# Designing a minibinder against phosphoribosyl-AMP cyclohydrolase

The target is phosphoribosyl-AMP cyclohydrolase from Actinomycetota.

Target sequence: MVYNADGLVPAIAQCVDTGDILMMAWMNAESLRMTFAEGRMVYYSRSRSELWRKGDTSGDRQFVREAYYDCDGDTLLFKVDQEGRGACHTGERSCFYRAFGEDE

Starting minibinder sequence: GEKEKAIKLAKKIIARAEKIPNEKKRLKYKLEGYAILWKVYGDESEEFDMFRKVNSEYLEVLYKELNQ

Backbone model:
Amino acid sequence: MVYNADGLVPAIAQCVDTGDILMMAWMNAESLRMTFAEGRMVYYSRSRSELWRKGDTSGDRQFVREAYYDCDGDTLLFKVDQEGRGACHTGERSCFYRAFGEDE
Amino acid sequence: GEKEKAIKLAKKIIARAEKIPNEKKRLKYKLEGYAILWKVYGDESEEFDMFRKVNSEYLEVLYKELNQ
Repeated sequence: MVYNADGLVPAIAQCVDTGDILMMAWMNAESLRMTFAEGRMVYYSRSRSELWRKGDTSGDRQFVREAYYDCDGDTLLFKVDQEGRGACHTGERSCFYRAFGEDE
Repeated sequence: GEKEKAIKLAKKIIARAEKIPNEKKRLKYKLEGYAILWKVYGDESEEFDMFRKVNSEYLEVLYKELNQ
């Protein structure tokens, strides 16, 4: 894997059943190792400078069904089974629920 | 209904997968079958427990391949 200057690589989580893009977050080498060891997404929180075991508090864990890296090895894609109500802390299924041009 | 058809399909997938000699393929298809059962029976089911077990086994196999 090609990590950036901060030791991080971007990771996309996609719903394996629907194809919906659920979220994007960052991983470091440790969080990647833990993701494979536990079969569920472990991200790295830049704001907290710590490992983020997705869903430990909320129960909205993301179980890895398929894993890919892009052609340059600097971006990851995980196809996941999304536990619970969704990937977003706001309660939405996907973190990408606000569209440009839509009235709120 | 649709749930009964999904259960029947998932059980068939798992039964066929058990006969696959290649460990990685066997685990992959078992995982797909248990994922269907999990979504029918819910998070407090034995089927979800089986999904998690198979999921961990499958990811361990994938991780070993990455390190070869």

However plausible they look, the structures and binding effects described here are computed predictions, and none has been measured.

## Helices 2 and 3 and their connecting loop

The first variant carries p.Phe48Ala in helix 3 of the binder, and predicted affinity decreases. Neither it nor the starting design can be placed reliably on the target, so no particular contact explains the result. Cutting an aromatic side chain back to a methyl group removes much hydrophobic surface, which could matter either for binding or for the binder's own fold. The starting design remains the best design so far.

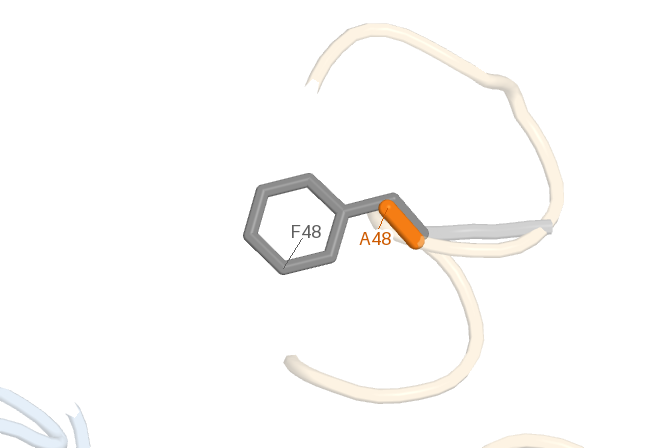
The p.Phe48Ala site, with the old binder laid onto the new pose, shows the old side chain in gray and the new in orange, while target residues, blue in other close-ups, are too distant to be drawn. Only one of the repeated predictions is pictured each time, with dashes for its possible hydrogen bonds; the discussion ignores those that don't recur across predictions.

In helix 2, p.Lys39Met is expected to reduce affinity. Methionine keeps a long, flexible side chain but gives up the positive charge. The charge may therefore be useful, although the binding geometry is too uncertain in both designs to identify a partner for it. The binder keeps Lys39.

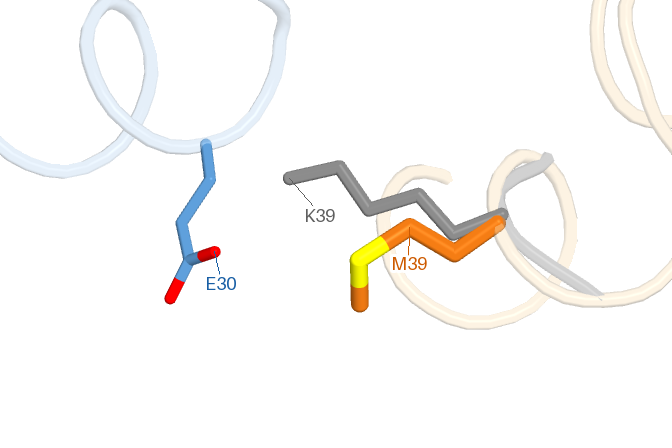
The p.Lys39Met substitution is shown with target Glu30, the old binder laid onto the new pose.

The loop substitution p.Asp43Glu leaves predicted affinity about the same. It lengthens the side chain by one methylene group and preserves the negative charge, and the complex still has no dependable arrangement. Extra reach alone appears to offer nothing, and the substitution is not carried forward.

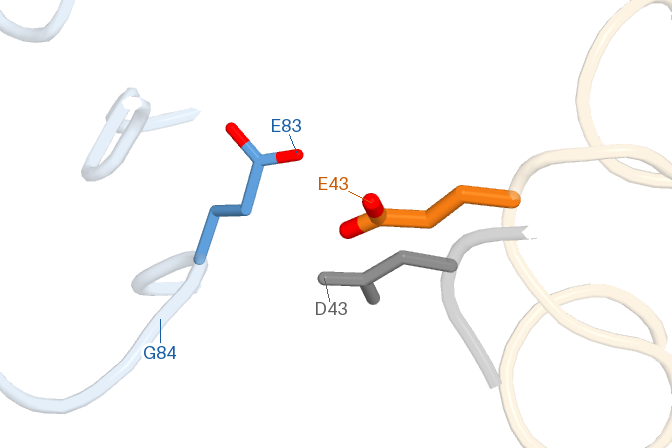
Target Glu83 and Gly84 are drawn beside p.Asp43Glu.

With p.Leu59Ile in helix 3, predicted affinity decreases. There are no trustworthy contacts to compare before and after. The two side chains have the same size and similar hydrophobicity, but isoleucine branches next to the backbone, which changes its shape and makes it less favorable in a helix. Either effect could contribute, and Leu59 stays.

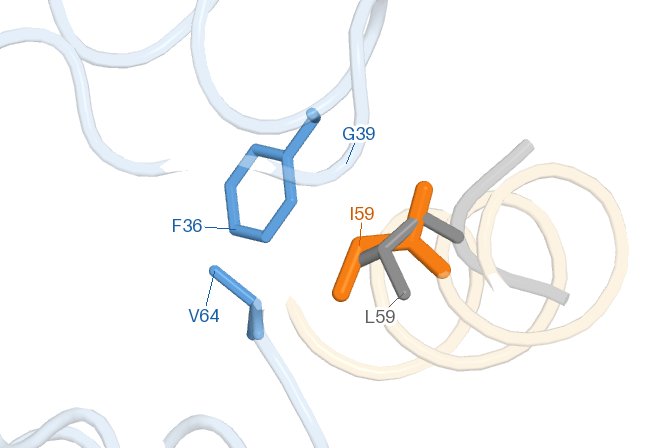
The p.Leu59Ile site appears with target Phe36, Gly39 and Val64.

Back in the loop, p.Asp43Asn is expected to enhance affinity. The binder, previously without a well-defined position, now settles on the target with Asn43 hydrogen-bonded to target Glu83. Asparagine is close to aspartate in size, but its neutral amide can donate a hydrogen bond to a carboxylate, which aspartate or glutamate would tend to repel. That probably explains why the amide helps where the longer acid does not. This variant becomes the best design so far.

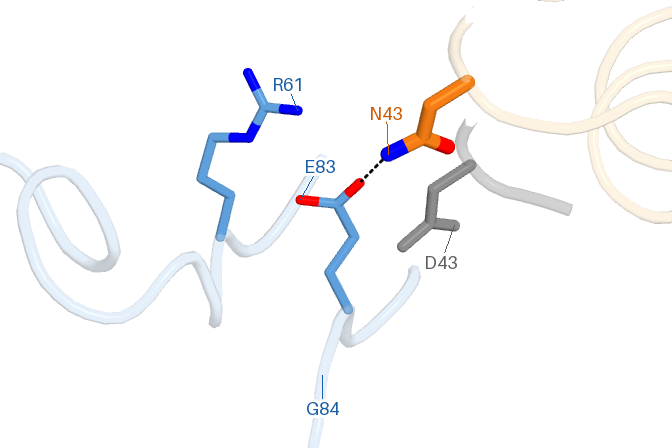
Target Arg61, Glu83 and Gly84 are shown around p.Asp43Asn.

## The middle of helix 3, with a look at helix 1

On the Asn43 background, p.Ser56Leu increases predicted affinity. The small serine in helix 3 only grazes target Ala37, whereas leucine rests against target Glu38. A glutamate has methylene groups beneath its charged tip, and these can offer a surface to a nonpolar neighbor. Leucine also favors a helix more than serine does.

Elsewhere, binder Arg52 is no longer close to target Arg61, which separates two positive charges. Better packing, a steadier helix and less repulsion may all play a part. Leu56 joins Asn43 in the best design so far.

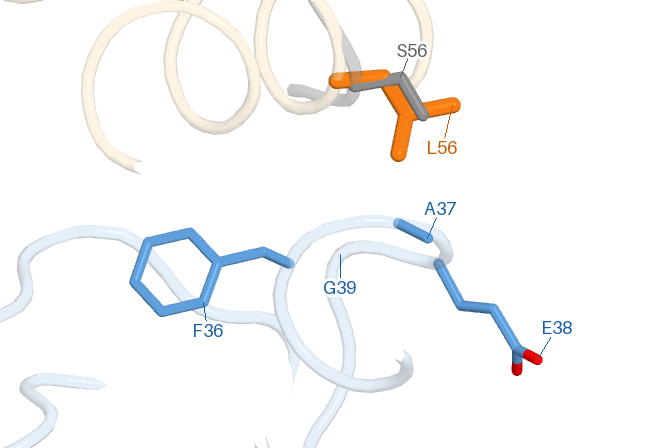
The p.Ser56Leu site is shown with target Phe36, Ala37, Glu38 and Gly39.

In helix 1, p.Lys12Arg has no appreciable effect on predicted affinity. Neither side chain makes a lasting contact with the target, and both are positively charged, so the interface presumably experiences little difference. Lys12 is retained.

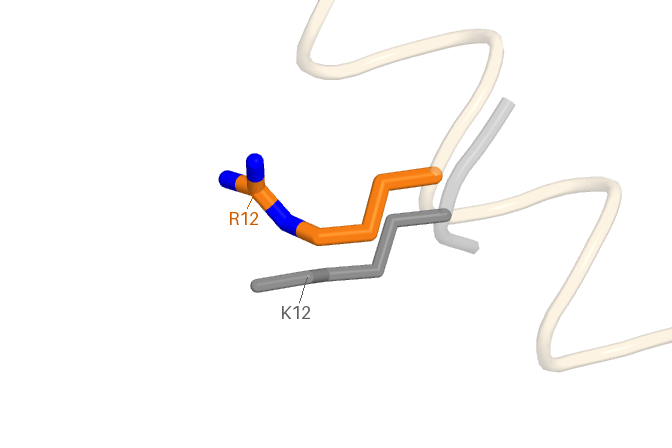
The p.Lys12Arg site has no target residue near enough to be drawn.

The helix 3 substitution p.Phe51Lys is expected to reduce affinity sharply. Binder Phe51 lies against target Phe63, and with lysine in its place the complex can no longer be modelled with confidence. A flexible chain ending in a charge is a poor replacement for a broad nonpolar ring, so the likely cost is lost hydrophobic packing, perhaps together with partial burial of the charge. The variant is set aside.

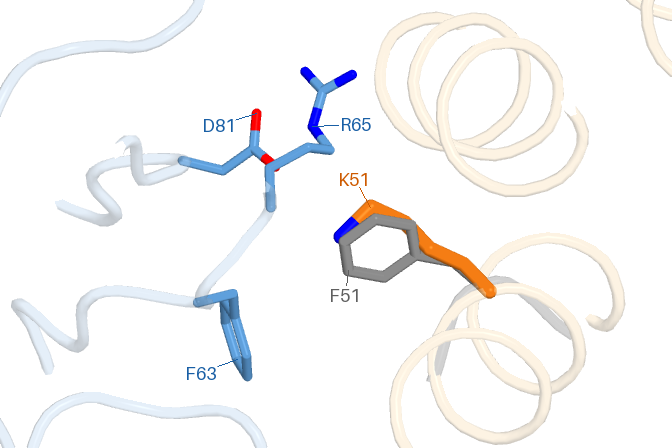
The p.Phe51Lys variant is laid onto the earlier design's pose, with target Phe63, Arg65 and Asp81.

One residue along, p.Arg52Tyr brings a large decrease in predicted affinity. Binder Arg52 does two jobs: it donates a hydrogen bond to the backbone of target Glu38 and leans on target Phe63. The tyrosine variant has no reliable placement on the target. An aromatic ring might seem a natural partner for phenylalanine, but it probably cannot reproduce the reach and flexibility that let arginine make both contacts. Arg52 stays.

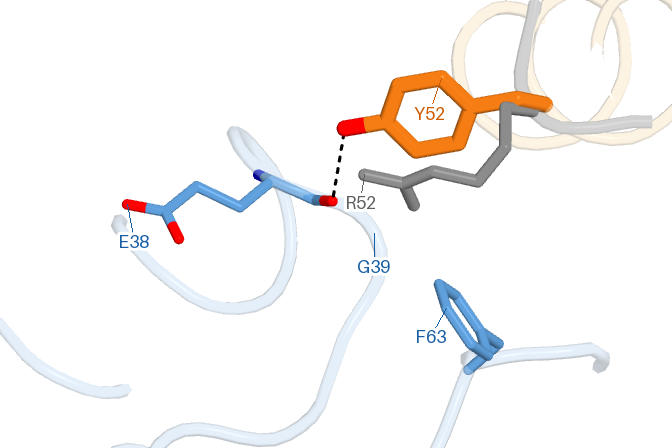
Target Glu38, Gly39 and Phe63 accompany p.Arg52Tyr.

At the same position, p.Arg52His decreases predicted affinity, though less severely than tyrosine does. Histidine makes only glancing contact with target Glu38, and both the backbone hydrogen bond and the packing against target Phe63 disappear. Histidine can donate hydrogen bonds, so the difficulty seems to lie in where its shorter, stiffer side chain can place a donor. The best design so far is unchanged.

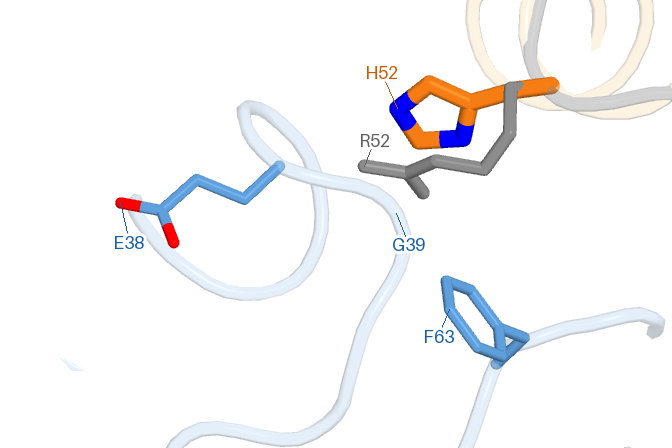
The p.Arg52His site is drawn with target Glu38, Gly39 and Phe63.

## Helix 2 and the charged residues around target Arg65

Reversing a charge in helix 2 with p.Glu32Arg leaves predicted affinity essentially unchanged. Binder Glu32 only brushes target Arg65, while the new arginine forms a salt bridge with target Glu66. A new ion pair need not bring a net gain, because its attraction may be offset by the cost of shedding water and immobilizing long side chains. The substitution is not adopted.

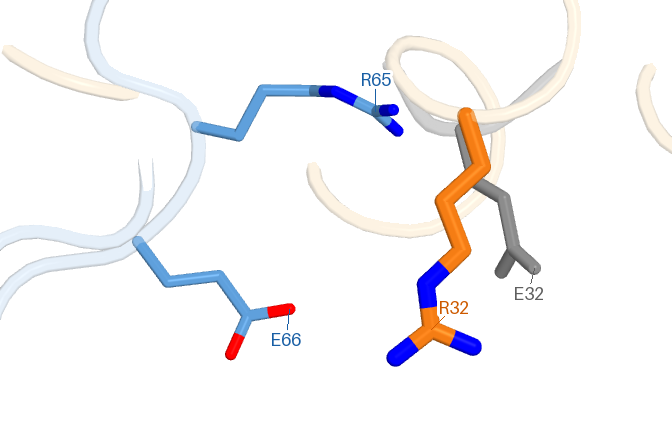
Target Arg65 and Glu66 are shown next to p.Glu32Arg.

The nonpolar alternative, p.Glu32Met, is expected to bind about as well as the best design so far. Methionine, like glutamate, has only marginal contact with target Arg65. Removing the acid apparently costs little, and the added hydrophobic surface finds no substantial packing on the target. This variant is also left behind.

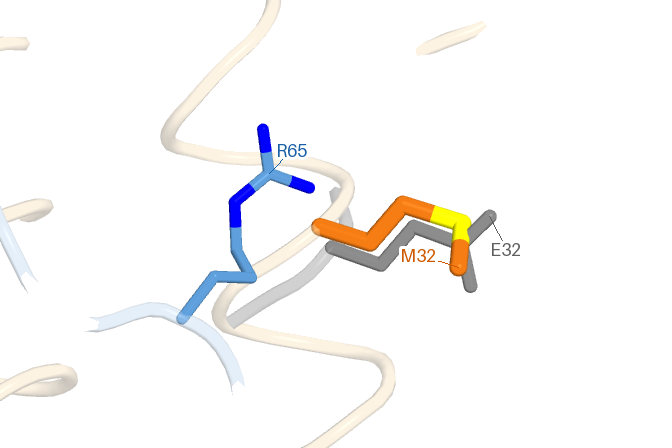
The p.Glu32Met site appears with target Arg65.

With p.Glu32Lys, predicted affinity again holds steady. Lysine skims target Arg65 much as glutamate does. Negative, nonpolar and positive side chains all fare alike here, which suggests that binder position 32 contributes little on balance in this background. Glu32 remains.

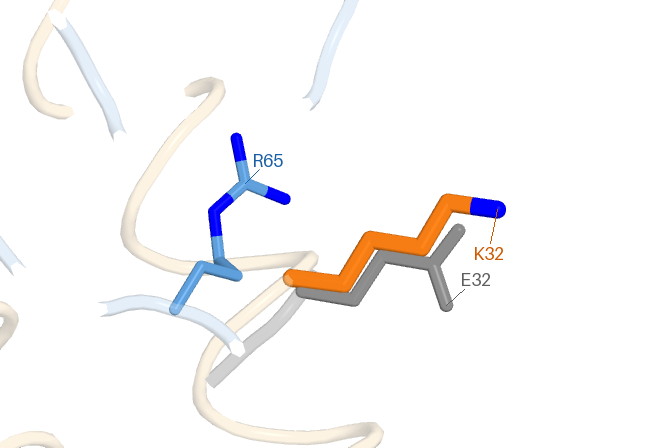
Target Arg65 is drawn alongside p.Glu32Lys.

Two turns further along the helix, p.Lys39Ser is expected to reduce affinity. Binder Lys39 forms salt bridges with target Asp17 and Asp81, although it also lies near the positive charge of target Arg65. The short serine keeps no consistent contact with the target. Attraction to the two acids appears to outweigh the repulsion, a reading that also fits the earlier methionine variant, where length without charge is not enough. Lys39 is kept.

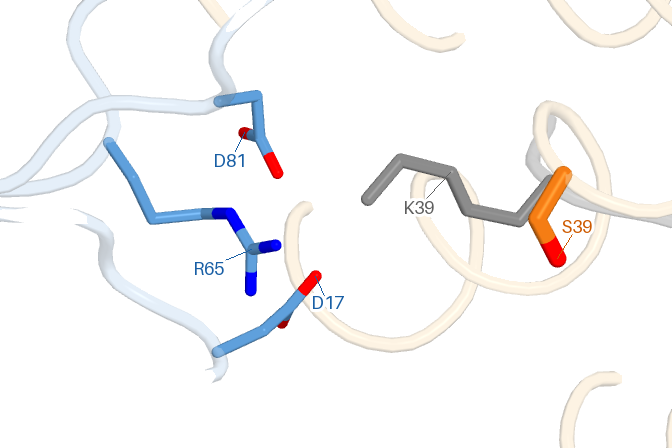
The p.Lys39Ser site is shown with target Asp17, Arg65 and Asp81.

## Helix 3 and the target strand at Phe63 and Val64

In helix 3, p.Asn55Gln produces a large increase in predicted affinity. Binder Asn55 hydrogen-bonds to the backbone of target Val64. Glutamine keeps that bond, adds one to the backbone of target Gly39, and fits against that glycine. The extra methylene group seems to let the same amide chemistry span the gap between a target strand and a target loop, where glycine's lack of a side chain leaves the backbone accessible.

The gain comes even though binder Phe51 loses its packing against target Phe63, a reminder that one substitution can alter its neighbors' contacts. The best design so far now carries Asn43, Gln55 and Leu56.

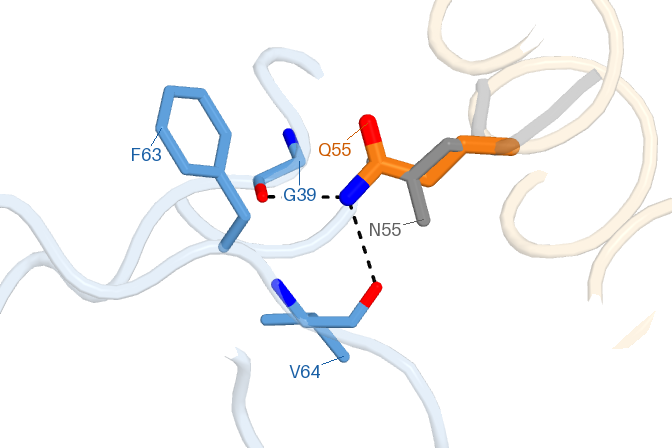
Target Gly39, Phe63 and Val64 are drawn around p.Asn55Gln.

On this background, p.Phe51Asn is expected to reduce affinity greatly. Binder Phe51 now has only faint contact with target Arg65 and Asp81, and asparagine has similarly faint contact with target Val64. These contacts do not account for so large an effect. One possibility, consistent with the lysine variant, is that the ring supports the packing of the binder's helices and so positions other interface residues. Phe51 is retained.

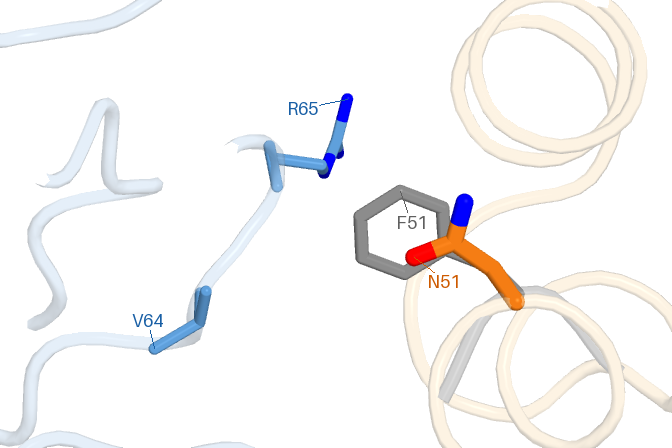
The p.Phe51Asn site is shown with target Val64 and Arg65, the old binder laid onto the new pose.

Adding a hydroxyl group with p.Phe48Tyr makes little difference to predicted affinity. Binder Phe48 sits against target Phe63, and tyrosine touches that ring more lightly. Taken with the decrease for alanine in the starting design, this suggests that the position benefits from a large ring while tolerating some variation in its fit. The design keeps Phe48.

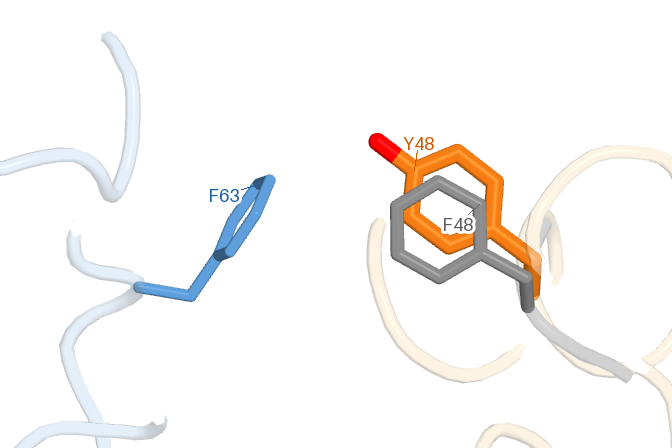
Target Phe63 appears beside p.Phe48Tyr.

When p.Arg52His is made in the presence of Gln55, predicted affinity decreases. As before, arginine's hydrogen bond to the backbone of target Glu38 and its packing against target Phe63 give way to a light touch on Glu38. The nearby glutamine evidently does not make arginine dispensable, and Arg52 stays.

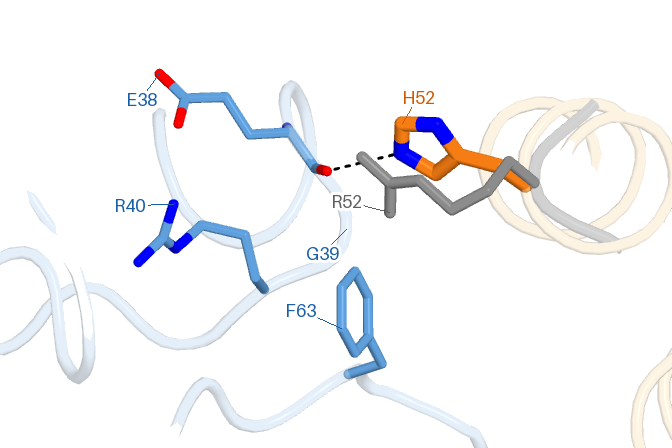
The p.Arg52His site is shown with target Glu38, Gly39, Arg40 and Phe63.

Introducing an acid with p.Phe51Glu causes a steep decrease in predicted affinity. The ring's slight contacts with target Arg65 and Asp81 are replaced by a negative charge close to Asp81. Repulsion may add to the penalty, but positive lysine and neutral asparagine also fare much worse than phenylalanine. Loss of the large hydrophobic side chain is the more likely common cause, and the substitution is discarded.

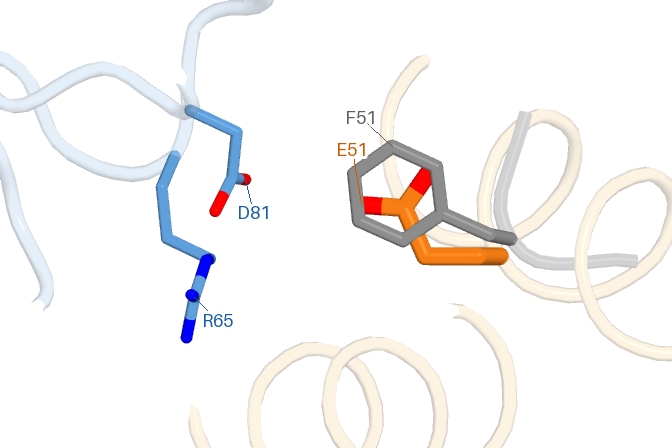
Target Arg65 and Asp81 are drawn with p.Phe51Glu.

## The interface as a whole

The best design overall combines p.Asp43Asn, p.Ser56Leu and p.Asn55Gln. Its predicted affinity is far higher than that of the starting design, and its interface is modelled with confidence.

Final minibinder sequence: GEKEKAIKLAKKIIARAEKIPNEKKRLKYKLEGYAILWKVYGNESEEFDMFRKVQLEYLEVLYKELNQ

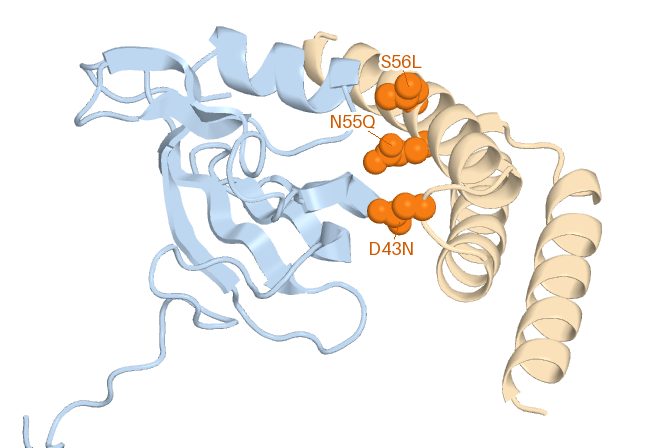
The whole final complex shows the target in pale blue and the binder in pale orange, with the side chains that differ from the start as orange spheres.

The predictions favor a binder whose helix 3 combines hydrogen bonds to the target backbone with nonpolar packing. Glutamine at binder position 55 reaches both target Gly39 and Val64, and arginine at 52 links the backbone of target Glu38 with the ring of target Phe63. Around them, leucine is preferred to serine at binder position 56 and to isoleucine at 59, where it meets target Phe36, Gly39 and Val64. Position 48 accepts phenylalanine or tyrosine, and position 51 strongly favors phenylalanine over every replacement tried, despite its light contact with the target.

Facing the target's acids, the predictions favor a positive lysine at binder position 39 for target Asp17 and Asp81, and a neutral hydrogen-bond donor at 43 for target Glu83. Binder positions 12 and 32 tolerate the substitutions tried, although in the final model Glu32 forms a salt bridge with target Arg65 while lying near the like charge of target Glu66.

Other modelled contacts are untested by substitution, so their importance is unknown. In binder helix 2, Lys28 pairs with target Glu66, Leu31 and Ala35 lie against target Arg65, and Trp38 meets target Phe63 and Asp81. Toward the end of helix 3, Leu62 rests on target Phe36, Tyr63 on target Arg33 and Phe36, and Leu66 on target Met1 and Tyr69.

The changes to avoid, according to the predictions, are a charged or small polar residue at binder position 51, tyrosine or histidine at 52, loss of the charge at 39, an acid at 43, alanine at 48 and isoleucine at 59. What they favor against this target is intact hydrophobic packing, together with polar side chains whose length and charge suit their partners.